Editing a minibinder against a CarD-like protein from a Clostridiales bacterium

The starting design is a 76-residue helical minibinder, and its target is a CarD-like/TRCF RNAP-interacting domain-containing protein from a Clostridiales bacterium. Every structure here is computed, and every binding outcome is inferred from those structures rather than measured.

Target sequence: MFKVGDTVIYGVNGTCEIVEISEFNFTGTETPYYVLRPKGDKGSVIYVPIDNKDLTSKMKYTLDEDEIRELIESVADMEPLWVDNALTRKQRYRDIVANGDRRELICLVKTLYHHEKKVKAKGGKLNMTDEQYYRTALKMLCDEFSDVLKISHEKLIPILTGEKELPPKASA

Starting design: GKDAPVEKLLKAFEKGEEITQDFLKKVLKEYYRENPDSISEINLPNVDKMSLEELLEEIEEVMKPYLERQKKKKKQ

A model of the two together, with the target as the first chain:
Amino acid sequence: MFKVGDTVIYGVNGTCEIVEISEFNFTGTETPYYVLRPKGDKGSVIYVPIDNKDLTSKMKYTLDEDEIRELIESVADMEPLWVDNALTRKQRYRDIVANGDRRELICLVKTLYHHEKKVKAKGGKLNMTDEQYYRTALKMLCDEFSDVLKISHEKLIPILTGEKELPPKASA
Amino acid sequence: GKDAPVEKLLKAFEKGEEITQDFLKKVLKEYYRENPDSISEINLPNVDKMSLEELLEEIEEVMKPYLERQKKKKKQ
């Protein structure tokens, strides 16, 4: 149950604030909505029907620094999960990005990073669809984690792919 | 059709999609173009200068007649 004033992650829209919880008659019947405002974007609004579980399941609480660090450590040994069939892979990545689960997003990033290295060694490159999902997943993770960790996107990307370790927490 | 702009709004609200100023301006311009007899104090020249809040208020006024027509159809 989310409350007014909560900060949430809402799929590809990233970090949002719940500014209102009210009933609205947008569809011919008064129904309850979370009203979200994306942070850093004053020109848009999102109305999430509270009774729609598919949509509300995409709303996630933000993580604090300790939770993000624990998450990154927990996926250090995560295995890539390459799917050979391009249509199956596209549908899986679409679902991962739409849902916004952090572990699935990190798995996607590591999988495509590993596969890109493999195909580049043979003179190839990621196809356009795979590269788009790779960039989207990186953006979603970096947009959430960068401000909390106080690490730039540029420095965070190699940490998410597994090339570098997360720097130690700053001393008090 | 004359109701197509409002139907786009309904789908956006139903799907929990991001609603931008540009989207609302486009919908209002299309609505007034298709429904010239529904001219309000806010017309096509003023739409481009409206804030998100002003656009949302105007959208509510635009949607009212459509929602009332749909309510009457369900009662028949």

The binder lies along the target's Gly43 to Tyr47 stretch, with binder Ile19 and Gln21 making backbone-to-backbone hydrogen bonds to target Val45 and Gly43. Binder Phe13, in helix 1, rests against target Phe26 and Tyr47. Helix 3 runs from a salt bridge between its Glu53 and target Arg37 to the target's Asn25 to Gly28 loop, which binder Met63 and Leu67 touch.

1. L52F with L67H gives a poorer predicted binder than the start. In helix 3, Leu52 lies against target Gly43 and Ser44, and Leu67 against target Asn25 and Thr27. The rings may fit these sites less well, but the variant cannot be placed reliably, so its contacts offer no explanation. Neither edit is kept.

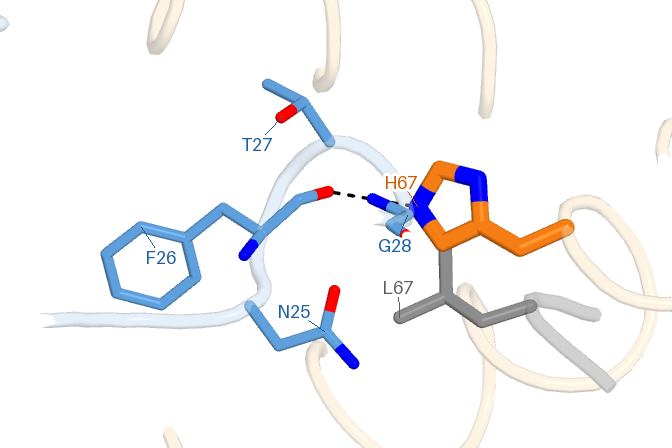
L67H beside target Asn25, Phe26, Thr27 and Gly28, with the old side chain gray, the new one orange and target residues blue. Here and below, any dashes link polar atoms that lie close in one sampled model; the text follows the consensus of the predictions, so the two can differ.

2. L10F with M63E is predicted to destabilize the complex greatly. Leu10 in helix 1 originally touches target Thr27, and Met63 in helix 3 covers target Phe26. The variant has no dependable pose. A carboxylate beside an aromatic face is a plausible cost, as is extra bulk at binder position 10, but the two cannot be separated. The start is retained.

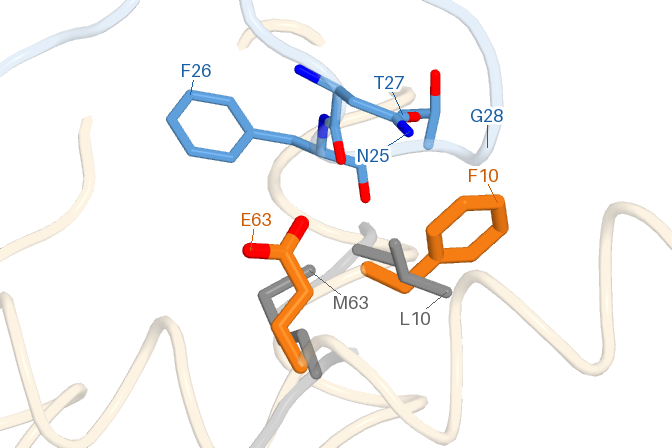
L10F and M63E laid onto the earlier pose, near target Asn25, Phe26, Thr27 and Gly28.

3. L52Y and L56I, both in helix 3, are predicted to be deleterious together. Binder Tyr52 leaves target Gly43 and Ser44 for Val19, Val35 and Val45, and hydrogen-bonds to target Glu20. Binder position 56 moves from target Val45 to Phe24, Phe26 and Tyr47. The whole pose shifts, and binder Phe13 trades target Tyr47 for Tyr33. The new contacts apparently do not repay the rearrangement, and the edits are dropped.

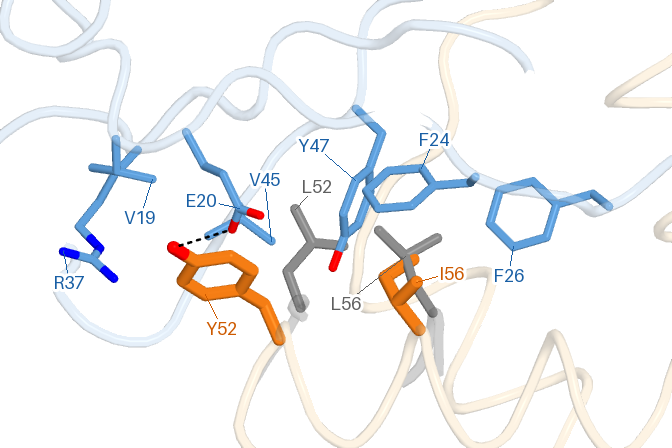
L52Y and L56I, with the old binder laid onto the new pose, among target Val19, Glu20, Phe24, Phe26, Val45 and Tyr47.

4. L10A with M63P is predicted to be neutral. Binder Ala10 no longer reaches target Thr27, and binder Pro63 only grazes target Phe26. Lost packing and a proline in a helix would usually be costly, so the contacts do not explain this tolerance. The start remains the best design so far.

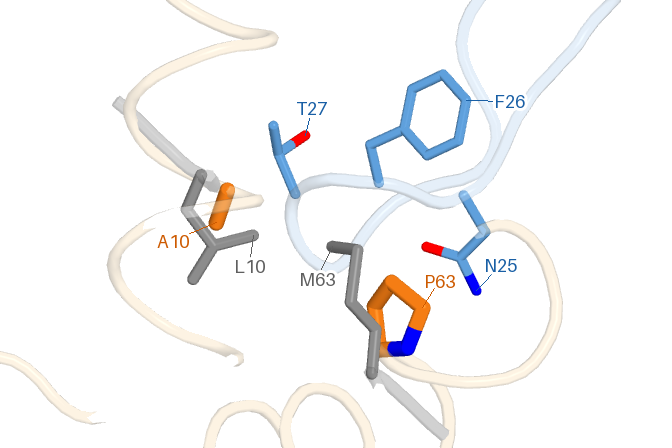
L10A and M63P beside target Asn25, Phe26 and Thr27.

5. E17Q with T20S is predicted to stabilize the complex. Both sit in the loop after helix 1. Binder Gln17 brushes target Val45 and Ile46 as the glutamate does, while binder Ser20 exchanges threonine's packing against target Ser44 for light contact with Gly43 and Ser44. Removing a charge near nonpolar side chains may help, though the contacts show no clear gain. Both edits are carried forward.

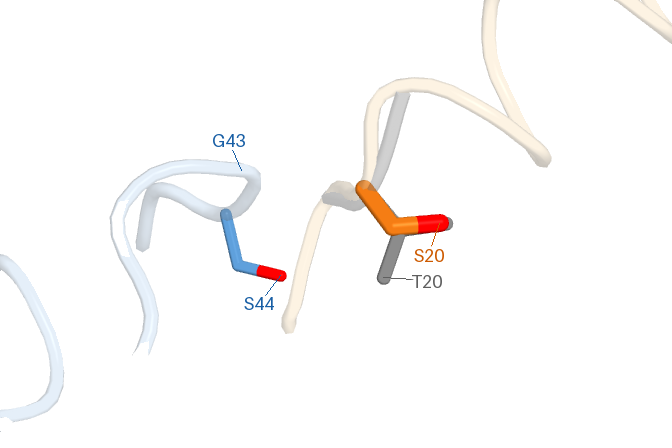
T20S beside target Gly43 and Ser44.

6. With S40I and K73A, the design is a poorer predicted binder than the best design so far. Binder position 40 lies in a loop and position 73 late in helix 3, and neither holds a target contact before or after. Any cause is presumably indirect, perhaps within the binder's own fold. Both edits are discarded.

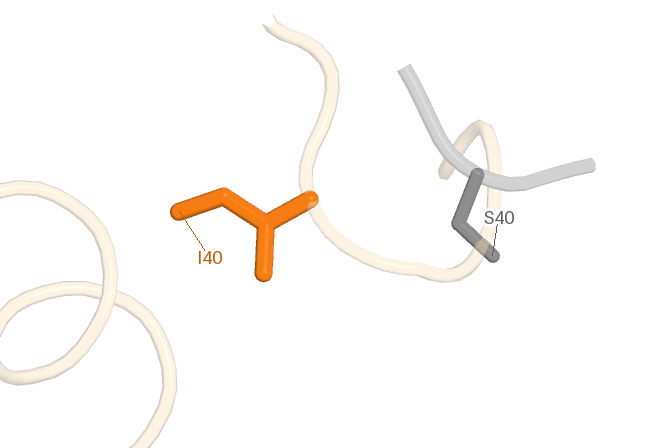
S40I, with the old binder laid onto the new pose and no target residue near enough to draw.

7. E53D with L56F is predicted to be strongly deleterious. In helix 3, Asp53 keeps the charge but is a methylene shorter, and the salt bridge to target Arg37 fades to a glancing contact. Binder Phe56 keeps target Val45 and adds Tyr47. The lost ion pair, crowding by the ring, or both could be responsible. The pair is rejected.

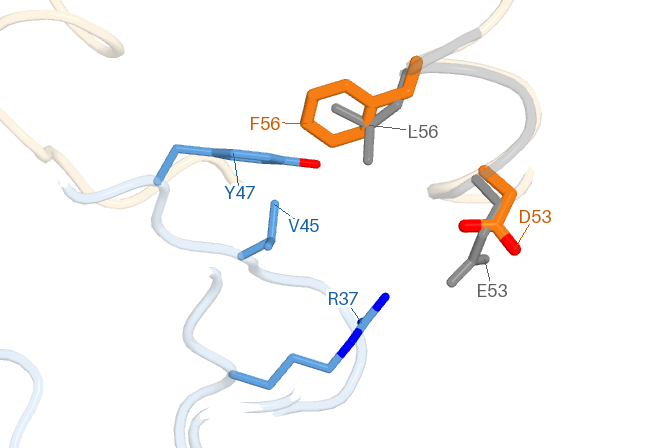
L56F and E53D beside target Arg37, Val45 and Tyr47.

8. F13Y and E60L together make a far poorer predicted binder. In the best design so far, binder Phe13 sits against target Phe26 and Tyr47, and Glu60 in helix 3 also leans on that Phe26. The variant finds no trustworthy placement. An added hydroxyl may be hard to accommodate in this aromatic cluster, but E60L could equally be the cause. Neither is kept.

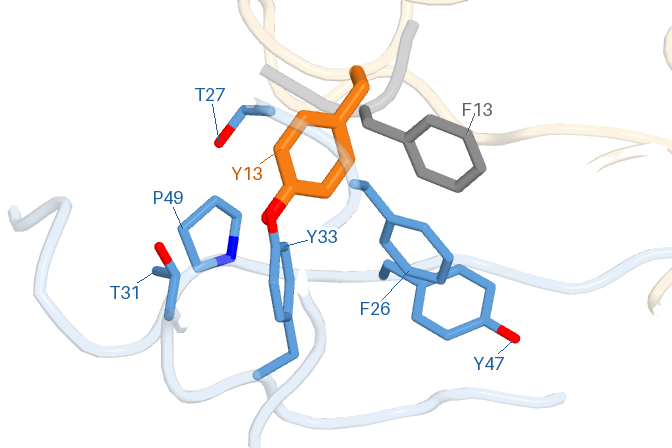
F13Y laid onto the earlier pose, among target Phe26, Thr27, Thr31, Tyr33, Tyr47 and Pro49.

9. F13H with K15Y, both in helix 1, is predicted to destabilize the complex. Binder His13 holds target Phe26 but loses Tyr47, and binder Tyr15 gives up lysine's faint contact with target Tyr10 and Leu55. Binder Glu60 and Leu67 also slip off target Phe26 and Gly28, respectively. The smaller, more polar imidazole probably spans the target's rings less well than phenylalanine. The edits are dropped.

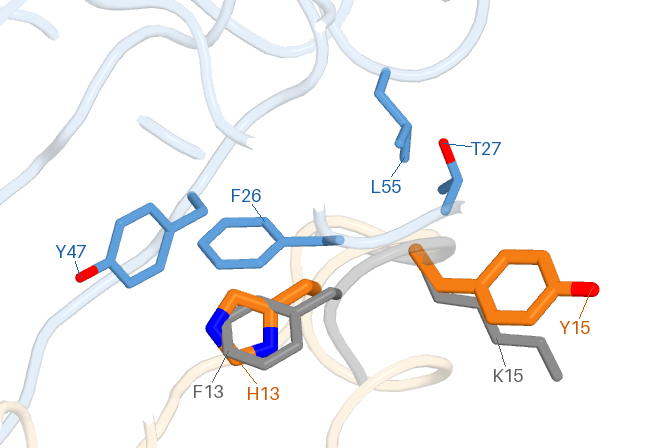
F13H and K15Y near target Phe26, Thr27, Tyr47 and Leu55.

10. L10K with L67N is predicted to be beneficial. Binder Lys10 still packs against target Thr27, as its long aliphatic stem allows. Binder Asn67 keeps the leucine's current contacts with target Thr27 and Gly28 and adds a hydrogen bond to the backbone of target Phe26. An amide suits exposed loop backbone, which may account for the gain, although neither edit is tested alone. Both join the best design so far.

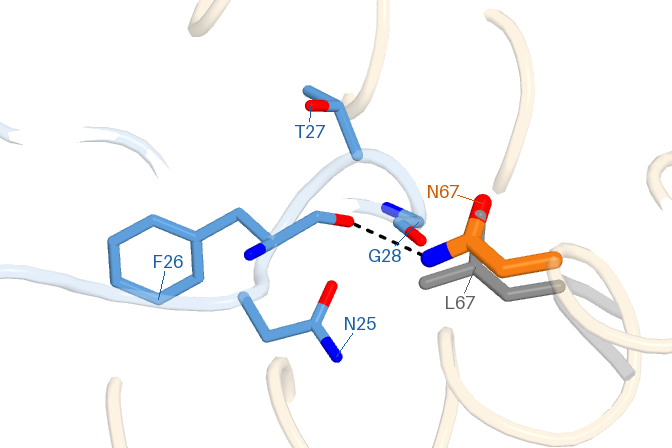
L67N beside target Asn25, Phe26, Thr27 and Gly28.

11. E18L and E57R yield a better predicted binder. In the binder loop, Glu18 hydrogen-bonds to target Asn13 and Ser44 but sits near the like charge of target Asp41. Leu18 gives up those bonds, keeps the packing against target Ser44 and Ile46, and adds Pro38. Less repulsion and more nonpolar contact plausibly outweigh the loss. Position 57 in helix 3 has no steady target contact either way, but an indirect role remains possible. Nearby, binder Ile59 now meets target Phe26, and binder Glu60 bonds to the backbone of target Asn25. Both edits are kept.

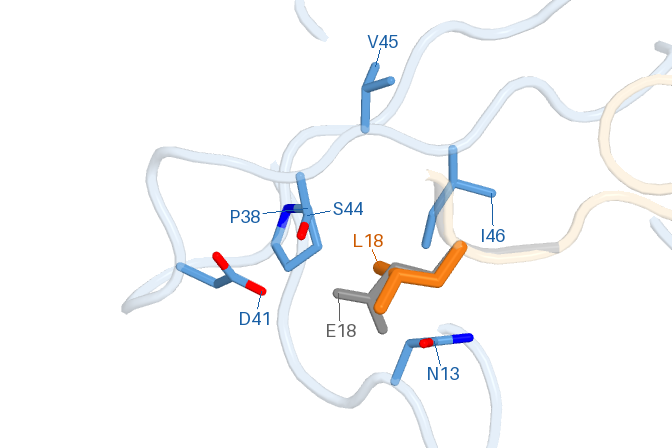
E18L among target Asn13, Pro38, Asp41, Ser44, Val45 and Ile46.

12. The pair E14K and N67D is predicted to be deleterious. Position 14 in helix 1 touches target Thr27 with either charge. Binder Asp67 retains only target Gly28 and loses the bond to the Phe26 backbone, perhaps because a carboxylate cannot donate a hydrogen bond. Binder Lys10 picks up a bond to that backbone, but the contacts just gained by binder Ile59 and Glu60 disappear. The best design so far stands.

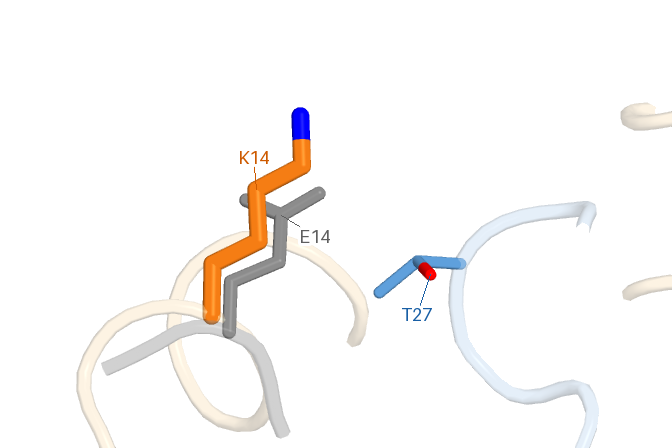
E14K beside target Thr27.

13. I19R with I59M is predicted to destabilize the complex severely. Binder Ile19, in the loop, both pairs with the backbone of target Val45 and packs against that residue, while Ile59 in helix 3 contacts target Phe26. No reliable pose emerges for the variant. A long, charged side chain may disrupt the nonpolar setting of the backbone pairing, though the methionine's share is unknown. Both edits are discarded.

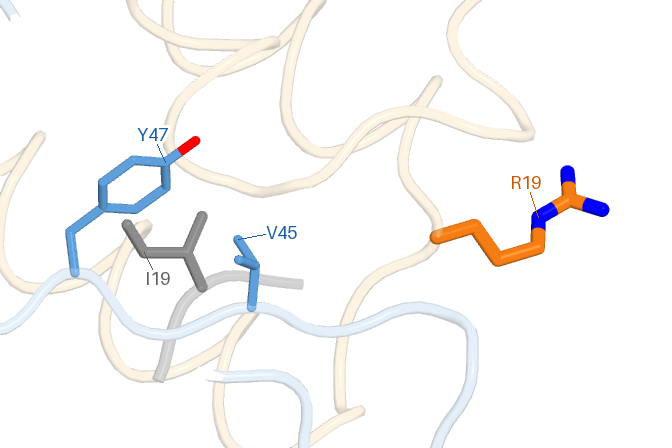
I19R laid onto the earlier pose, beside target Val45 and Tyr47.

14. L52W and K71R, both in helix 3, give a poorer predicted binder. Binder Leu52 by now rests against target Arg37, whereas Trp52 lies over target Gly43, Ser44 and Val45. Binder Arg71 loses lysine's hydrogen bond to the backbone of target Gly28. Binder Ile19 stops packing against target Val45, and binder Gly16 loses its bond to target Tyr10, suggesting that the indole may displace the binder loop. The variant is set aside.

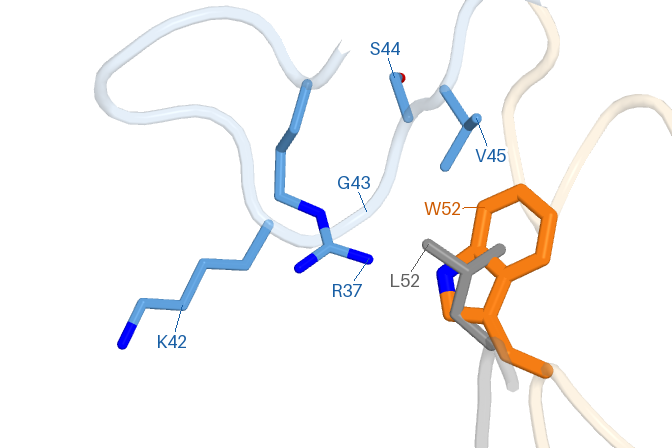
L52W among target Arg37, Lys42, Gly43, Ser44 and Val45.

15. L18V with L52S is predicted to be highly deleterious. Binder Val18 keeps target Ile46 but falls short of Pro38 and Ser44, and binder Ser52 loses target Arg37 without finding another partner. Binder Ile19 and Leu56 both come off target Val45, although Ile19 gains target Tyr47, and binder Gly16 again loses target Tyr10. The shorter side chains appear to leave this region underpacked. Neither edit is kept.

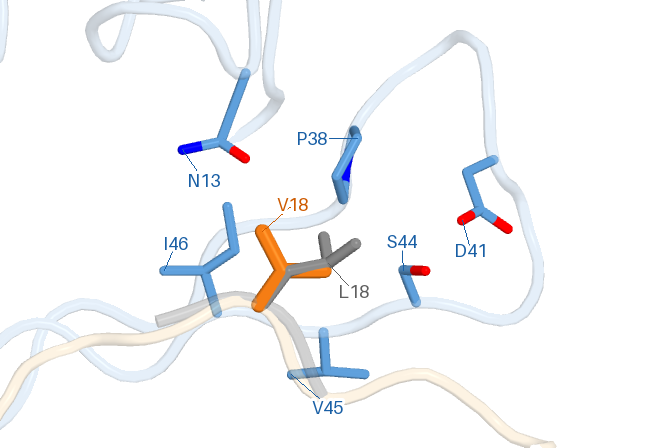
L18V among target Asn13, Pro38, Asp41, Ser44, Val45 and Ile46.

The best design overall comes from trial 11 and carries L10K, E17Q, E18L, T20S, E57R and L67N. It is a far better predicted binder than the start, with a confidently modelled interface.

Final design: GKDAPVEKLKKAFEKGQLISQDFLKKVLKEYYRENPDSISEINLPNVDKMSLEELLREIEEVMKPYNERQKKKKKQ

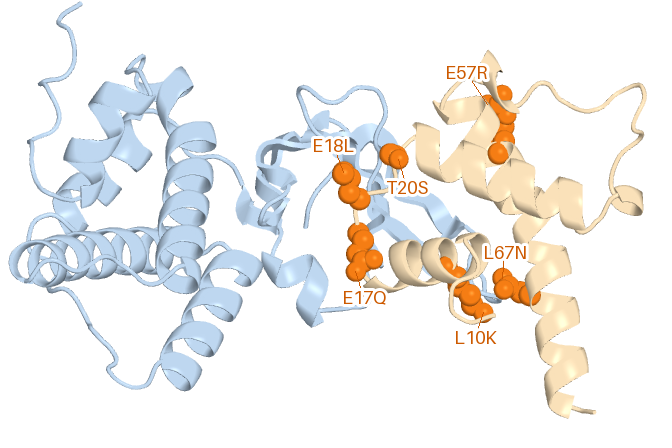
The final complex, with the target pale blue, the binder pale orange and side chains that differ from the start as orange spheres.

Because the edits come in pairs, preferences at single positions are inferences. Along the target's Gly43 to Tyr47 stretch, the predictions favor backbone pairing through binder Ile19 and Gln21, supported by medium-sized aliphatic side chains: binder Leu18 against target Pro38 and Ile46, binder Ile19 and Leu56 against target Val45, and binder Leu52 beside target Arg37. Around target Phe26 and Tyr47, they favor phenylalanine at binder position 13, with binder Ile59, Glu60 and Met63 also covering Phe26. At the target's Asn25 to Gly28 loop, they favor polar side chains that bond to backbone, as binder Asn67 and Lys71 do. They disfavor variants with an acid near target Asp41, aspartate at binder positions 53 or 67, a charge at 19 or 63, a more polar ring at 13, or an aromatic residue or serine at 52.